# Substitutions in a nanobody against a bacterial cysteine hydrolase

The target is a bacterial cysteine hydrolase, possibly a single domain of it: MEIEKNSALLVIDIQQEDFLLKGLKVDTLYLIGGLTDVCIHYTAVDAHQHDYHLRVVTDAVAGSSEEAHRYALKAIQYLQRDALITVKDVEDE

The starting binder is a 124-residue nanobody: QVQLQESGGGLVQAGGSLRLSCAASGRTSSIKVMGWFRQAPGKEREFVATVVLSFGLEVYADFVKGRFTLSRDNAKNMVYLQMNSLKPEDTAVYYCGANRLLIVTTPYENWDYWGQGTQVTVSS

Backbone model:
Amino acid sequence: MEIEKNSALLVIDIQQEDFLLKGLKVDTLYLIGGLTDVCIHYTAVDAHQHDYHLRVVTDAVAGSSEEAHRYALKAIQYLQRDALITVKDVEDE
Amino acid sequence: QVQLQESGGGLVQAGGSLRLSCAASGRTSSIKVMGWFRQAPGKEREFVATVVLSFGLEVYADFVKGRFTLSRDNAKNMVYLQMNSLKPEDTAVYYCGANRLLIVTTPYENWDYWGQGTQVTVSS
């Protein structure tokens, strides 16, 4: 998986939430892990409000159910149209 | 409490290959990501490649373009960087870095531990 300059990749675990968005000297955040509808969604909203470009890697996140996962991804996409990517999307250039 | 030691640097002709190694010792269970940065003279230390140890996920800078490949030996707490198709622009000191948080950042300032570096020189 490739990431852009000035980026951070956050691996989110439902048991681990000590990521501090302030003080990251980047403009783009890649999100992987879980749960899509809980920690991923919360982090995405918080990151959007701090003006980060979101990259939610949809094949690297998992939700509490398929329905909850799908709705969370839709909500994130409404925040930022281009936020949803796959692991291979960075190779399409 | 974590020590990182690089090896495998040297002088190589353009188009050649080198394999860098990084050994972690000490309190290695606290490390979540390990990887490589590089610093050319007069430039800032820049992200090259890293592995998220719990998942084996490999993350590369876009300039790598498939020329470099990470691998690891979990039993030995080793991470390797196979560098192929080397260019003069790849000349730099290569640093092994590690982080206690499950985060990969391209800025070097957010990383917890660093090795001493190993020189890679690619002649034209």

Residues are numbered sequentially along each chain, not by an antibody scheme. All structures and binding outcomes here are computed, and none comes from an experiment.

## The site

The site centers on a hydrophobic target strand from Ser7 to Val11, the N-terminal stretch before it, and a loop carrying Leu24 to Val26. The binder's CDR3 runs alongside the strand, with backbone hydrogen bonds from its Leu102, Val104 and Thr106 to target Val11, Leu9 and Ser7, respectively. The binder's CDR2 and nearby framework meet target Met1, Ile3 and Val11.

Each candidate is made from, and compared with, the working design, the best one so far. All substitutions are in the binder.

## Phe55→Tyr + Ile103→Met

This candidate is predicted to bind better and becomes the working design. In CDR2, Tyr55 rests against target Val11 as phenylalanine did. In CDR3, Met103 keeps isoleucine's contacts with target Leu10 and Leu24 but gives up Ala8. Flexible methionine may settle more easily between those leucines, though either substitution could account for the gain.

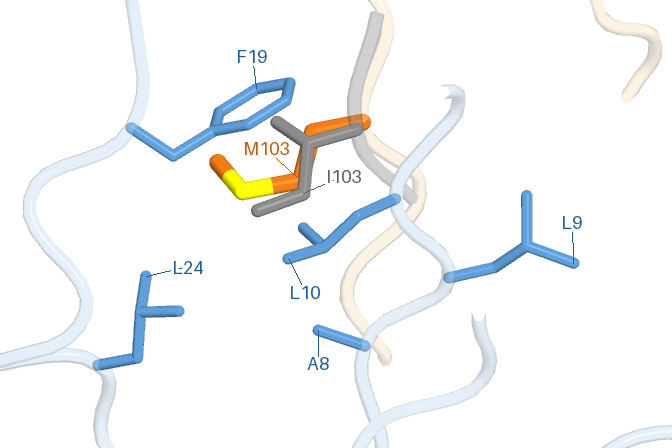
Ile103→Met near target Ala8, Leu10 and Leu24, with the old side chain gray, the new one orange and target residues blue. The close-ups each come from a single predicted structure, whose polar contacts are dashed; the discussion ignores those that don't recur across predictions.

## Leu102→Ile

Predicted binding is far worse. Binder Leu102 touches target Val11 and hydrogen-bonds to its backbone, whereas the isoleucine version cannot be placed reliably on the target. The two residues are isomers, so shape is the likely cause: isoleucine's branch at the beta carbon may crowd this part of the strand pairing.

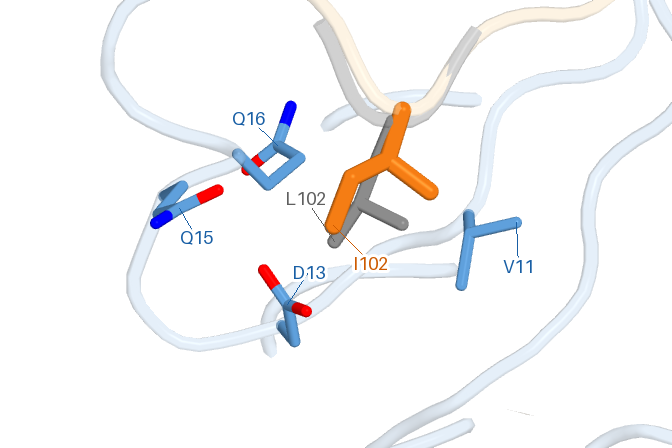
Leu102→Ile beside target Val11, Asp13 and Gln16.

## Tyr55→Asn + Leu101→Asn + Val104→Ala

Together these are predicted to bind far worse, and no dependable complex emerges. Previously, binder Tyr55 touched target Val11, Val104 paired with the backbone of target Leu9, and binder Leu101 had no consistent partner. All three substitutions remove nonpolar surface, a plausible cost at a hydrophobic site, but their effects cannot be separated.

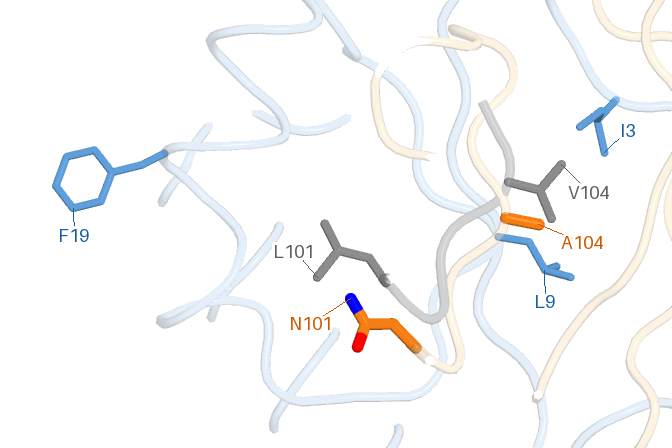
Val104→Ala and Leu101→Asn with target Ile3, Leu9 and Phe19.

## Val104→Glu + Pro107→Trp

The candidate is predicted to bind worse and is set aside. Binder Glu104 preserves the backbone bond to target Leu9, while Trp107 lies against target Lys25 instead of proline's partner, Val26. Binder Met103 gains target Ala8, and framework Phe47 loses target Ile3. A charge beside the hydrophobic strand could be costly, as could the bulky ring.

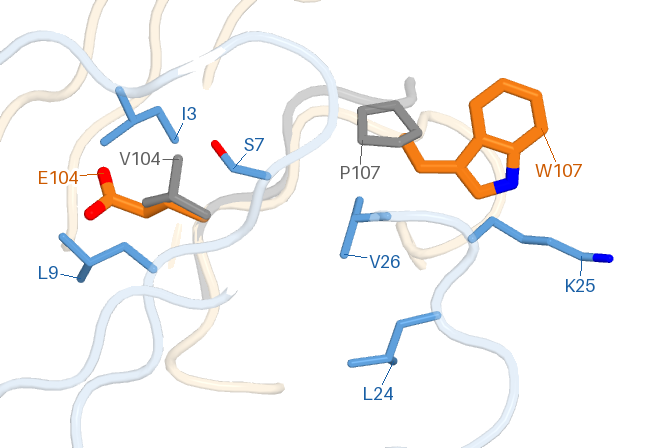
Val104→Glu and Pro107→Trp near target Leu9, Lys25 and Val26.

## Tyr55→Arg

Predicted binding is essentially unchanged, so tyrosine stays. Binder Arg55 touches target Val11 just as Tyr55 does. Arginine's hydrocarbon stem can probably stand in for the ring, suggesting that this contact does not require an aromatic residue.

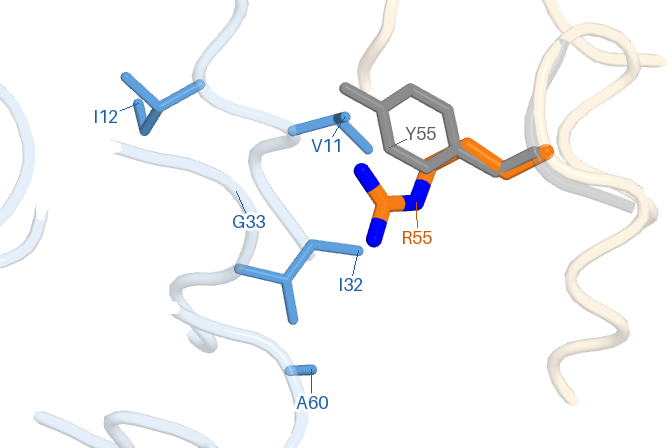
Tyr55→Arg near target Val11 and Ile32.

## Thr105→Asp + Thr106→Ser

This pair is predicted to bind far worse, leaving the binder's position uncertain. Binder Thr105 only grazed target Ser7 and Ala8, but Thr106 touched target Ile3 and Ser7 and hydrogen-bonded to the backbone of Asn6 and Ser7. Serine keeps the hydroxyl but lacks threonine's methyl, while aspartate adds charge by the strand. Either might unsettle the pairing.

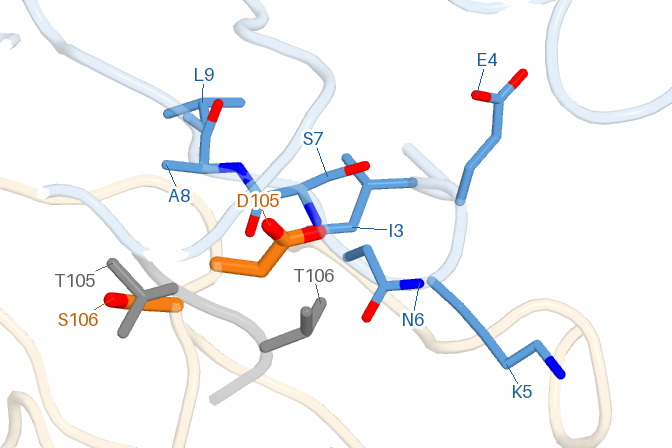
Thr106→Ser and Thr105→Asp, laid onto the earlier design's pose, along target Ile3 to Leu9.

## Val104→Met

On its own, this substitution gives far worse predicted binding. Binder Val104 forms a backbone bond with target Leu9; with methionine, no convincing arrangement is found. Hydrophobicity alone is apparently insufficient. Beta-branched valine favors an extended backbone, which may help hold CDR3 in shape here.

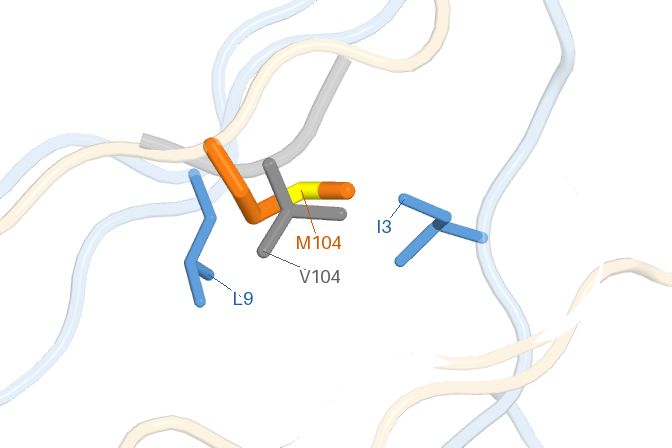
Val104→Met beside target Ile3 and Leu9.

## Leu102→Met + Thr106→Asn

The prediction is again for far worse binding, with no trustworthy placement. These substitutions alter both ends of the paired segment, where binder Leu102 met target Val11 and binder Thr106 met target Ile3, Asn6 and Ser7. Methionine is more flexible than leucine, and asparagine lacks threonine's compact hydroxyl and methyl arrangement. Which matters more is unresolved.

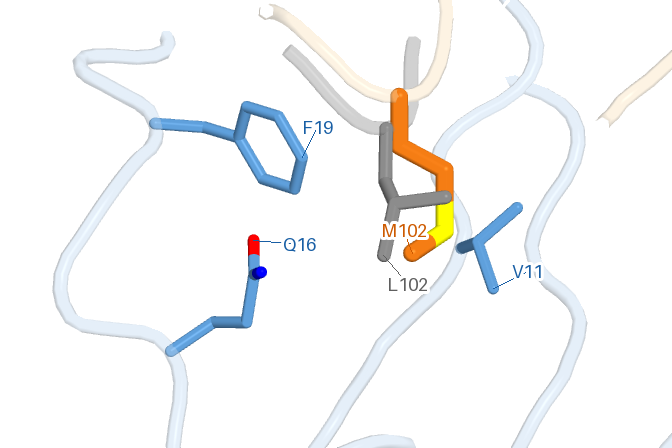
Leu102→Met, laid onto the earlier design's pose, near target Val11, Gln16 and Phe19.

## Leu102→Tyr + Val104→Ile + Trp111→Tyr

This combination is predicted to bind better, and all three substitutions are carried forward. Binder Tyr102 keeps the backbone bond and contact with target Val11, and Ile104 keeps the bond to target Leu9. Binder position 111 has no regular partner before or after, and Thr106 loses its packing against target Ser7. Isoleucine retains beta branching while adding nonpolar bulk, which may help, but the contacts do not explain the gain.

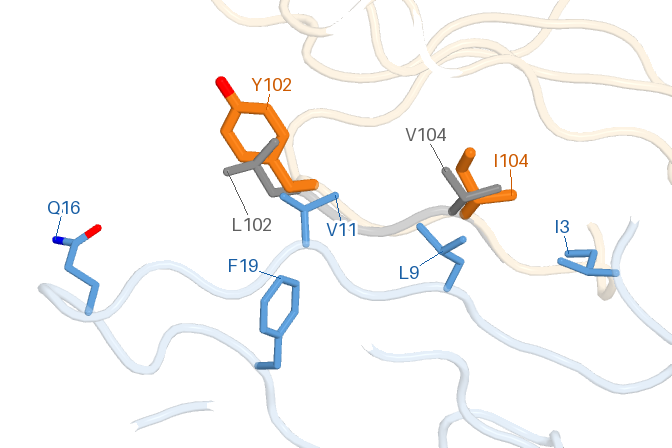
Leu102→Tyr and Val104→Ile near target Leu9, Val11, Gln16 and Phe19.

## Met103→Tyr + Thr106→Leu + Glu109→Asp

Far worse binding is predicted, and the complex is no longer well defined. Binder Met103 nestled among target Leu10, Phe19 and Leu24, where a rigid ring may fit poorly. Leucine at 106 has no hydroxyl to offer the backbone around target Asn6 and Ser7. Binder Glu109 had no persistent contact, though that does not prove its shortening harmless.

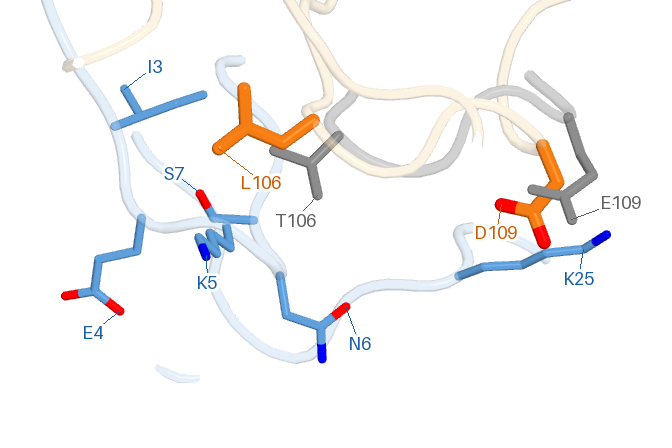
Thr106→Leu and Glu109→Asp with target Ile3, Asn6, Ser7 and Lys25.

## Val59→Tyr + Tyr102→Trp + Pro107→Ala

These three are predicted to bind far worse and yield no reliable complex. Binder Val59, Tyr102 and Pro107 had touched target Ile3, Val11 and Val26, respectively. The larger rings may crowd their partners, and alanine gives up proline's rigidity, but no single cause can be picked out.

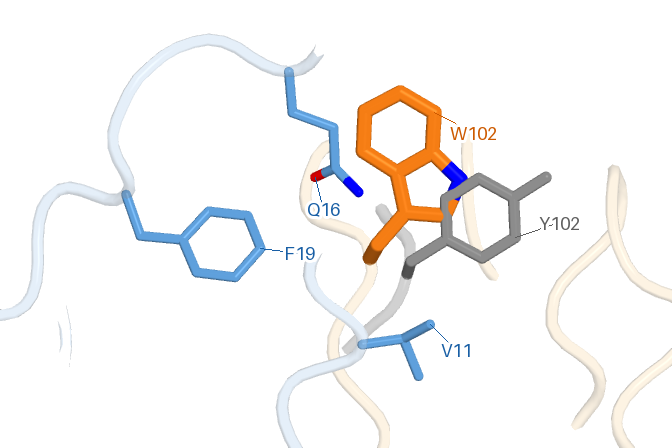
Tyr102→Trp near target Val11, Gln16 and Phe19.

## Arg100→Leu

Predicted binding is better, and Leu100 joins the working design. Neither side chain at this CDR3 position contacts the target consistently, although binder Val59 now reaches target Met1. The benefit is probably indirect, perhaps through the loop's conformation or the removal of a positive charge.

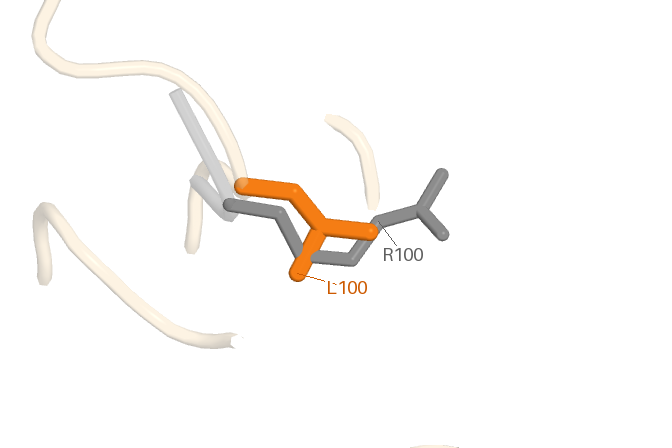
Arg100→Leu, with no target residue close enough to be drawn.

## Val52→Gln + Met103→Tyr + Asn110→Glu

This candidate is predicted to bind far worse, with no secure placement. Binder Val52 only brushed target Val11, Met103 lay against target Leu10 and Leu24, and binder Asn110 hydrogen-bonded to the backbone of that Leu24. Glutamate lacks asparagine's side-chain hydrogen-bond donor. Tyr103 has now appeared in two much poorer candidates, though never alone.

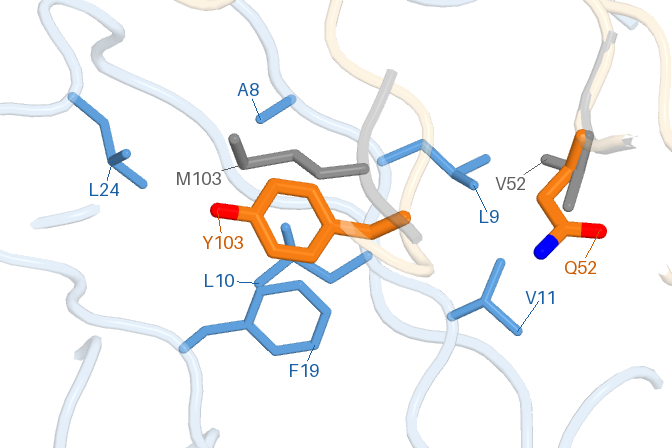
Met103→Tyr and Val52→Gln, laid onto the earlier design's pose, near target Leu10, Val11 and Leu24.

## Thr105→Ile + Thr106→Val + Asn110→Gly

Binding is predicted to be far worse, and the binder's position becomes unclear. Binder Thr105 had rested against target Ala8. Valine mimics the shape of Thr106 without its hydroxyl, and glycine removes the Asn110 side chain that reached target Leu24. Losing polar links to the target backbone is a plausible explanation, as is extra bulk at 105.

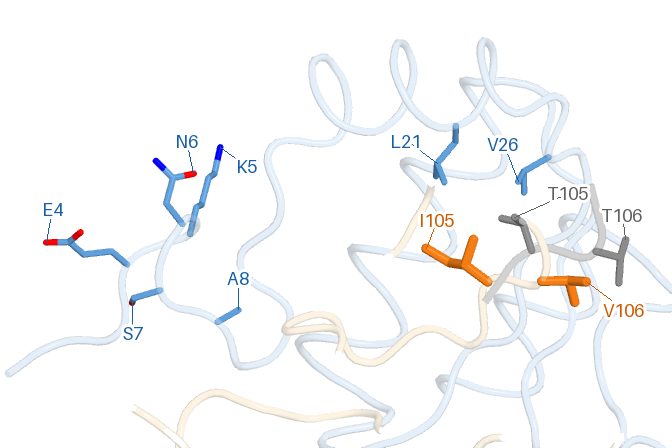
Thr106→Val and Thr105→Ile near target Asn6, Ser7 and Ala8.

## Leu57→Tyr + Tyr102→Pro

The pair is predicted to bind about equally well and is not adopted. In CDR2, Tyr57 trades leucine's contacts with target Met1 and Leu9 for Val11 and Ile32. Binder Pro102 retains the backbone bond to target Val11 and touches Phe19 in place of Gln16. Binder Val52 and Leu101 also gain target Val11 and Phe19, respectively, so gains and losses may balance.

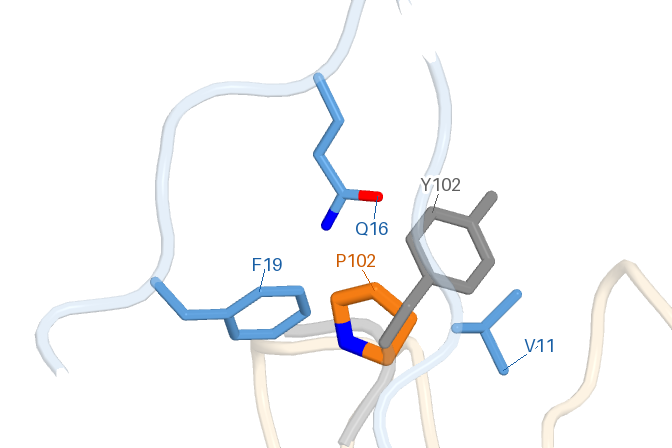
Tyr102→Pro beside target Val11, Gln16 and Phe19.

## Leu57→Pro + Pro107→Leu

Here predicted binding is far worse, and no credible complex forms. Binder Leu57 had covered target Met1 and Leu9, while binder Pro107 sat against target Asn6 and Val26. Proline restricts the backbone, so adding one to CDR2 or removing one from CDR3 could reshape either loop.

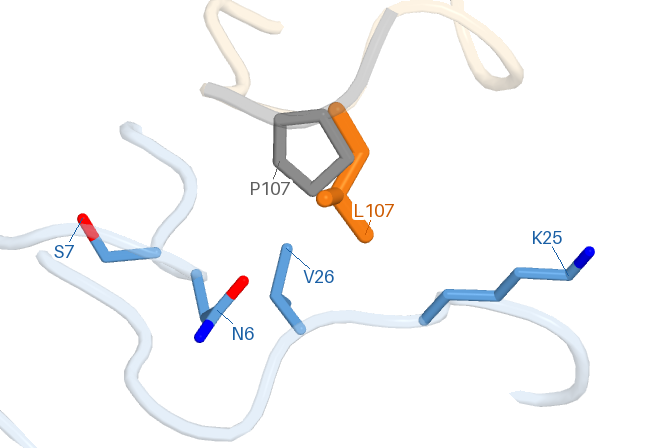
Pro107→Leu near target Asn6 and Val26.

## Glu109→Trp

This substitution is predicted to bind far worse and is dropped. Binder Trp109 touches target Lys25, as glutamate did, but cannot complement its positive charge, which may explain part of the loss. Elsewhere, binder Val59 loses target Met1 and binder Pro107 loses target Asn6. Binder Tyr102 regains its packing with target Val11, and binder Asp62 is no longer close to the like-charged target Glu2, but these changes do not compensate.

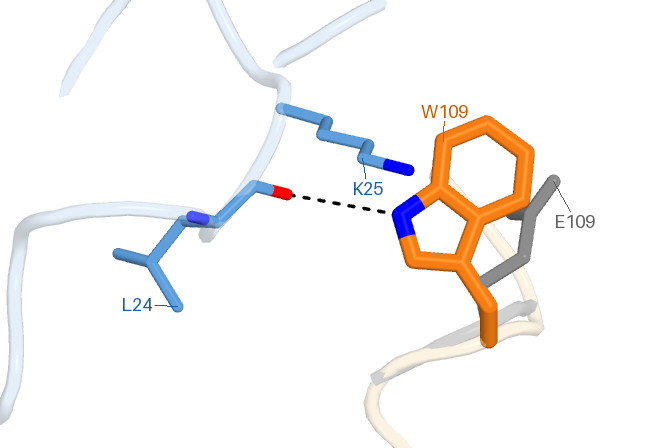
Glu109→Trp beside target Leu24 and Lys25.

## The resulting design

The best design overall carries Phe55→Tyr + Arg100→Leu + Leu102→Tyr + Ile103→Met + Val104→Ile + Trp111→Tyr: QVQLQESGGGLVQAGGSLRLSCAASGRTSSIKVMGWFRQAPGKEREFVATVVLSYGLEVYADFVKGRFTLSRDNAKNMVYLQMNSLKPEDTAVYYCGANLLYMITTPYENYDYWGQGTQVTVSS

It is predicted to bind far better than the start, with moderate confidence in the modelled interface.

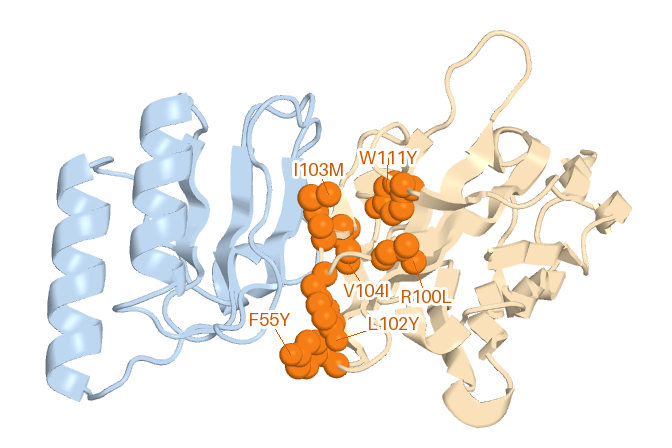
The whole final complex, with the target pale blue, the binder pale orange and side chains that differ from the start as orange spheres.

## What this target wants from a binder

The predictions favor a CDR3 whose positions 102, 104 and 106 pair with the backbone of target Val11, Leu9 and Ser7. Leucine, tyrosine and proline all support pairing at 102, while 104 does best with beta-branched valine or isoleucine. Methionine at 103 suits target Leu10 and Leu24. Thr106, Pro107 and Asn110 appear worth keeping, although they were only ever replaced alongside other residues.

Around this core, the predictions favor binder Glu109 beside target Lys25 and leucine over arginine at binder position 100. In CDR2, nonpolar residues at 57 and 59 cover the target's N-terminus, and position 55 accepts a ring or a long stem against target Val11.

The clearest substitutions to avoid are isoleucine at 102, methionine at 104 and tryptophan at 109, each predicted to be far worse on its own. Tyrosine at 103 is also suspect, though the evidence comes only from combinations.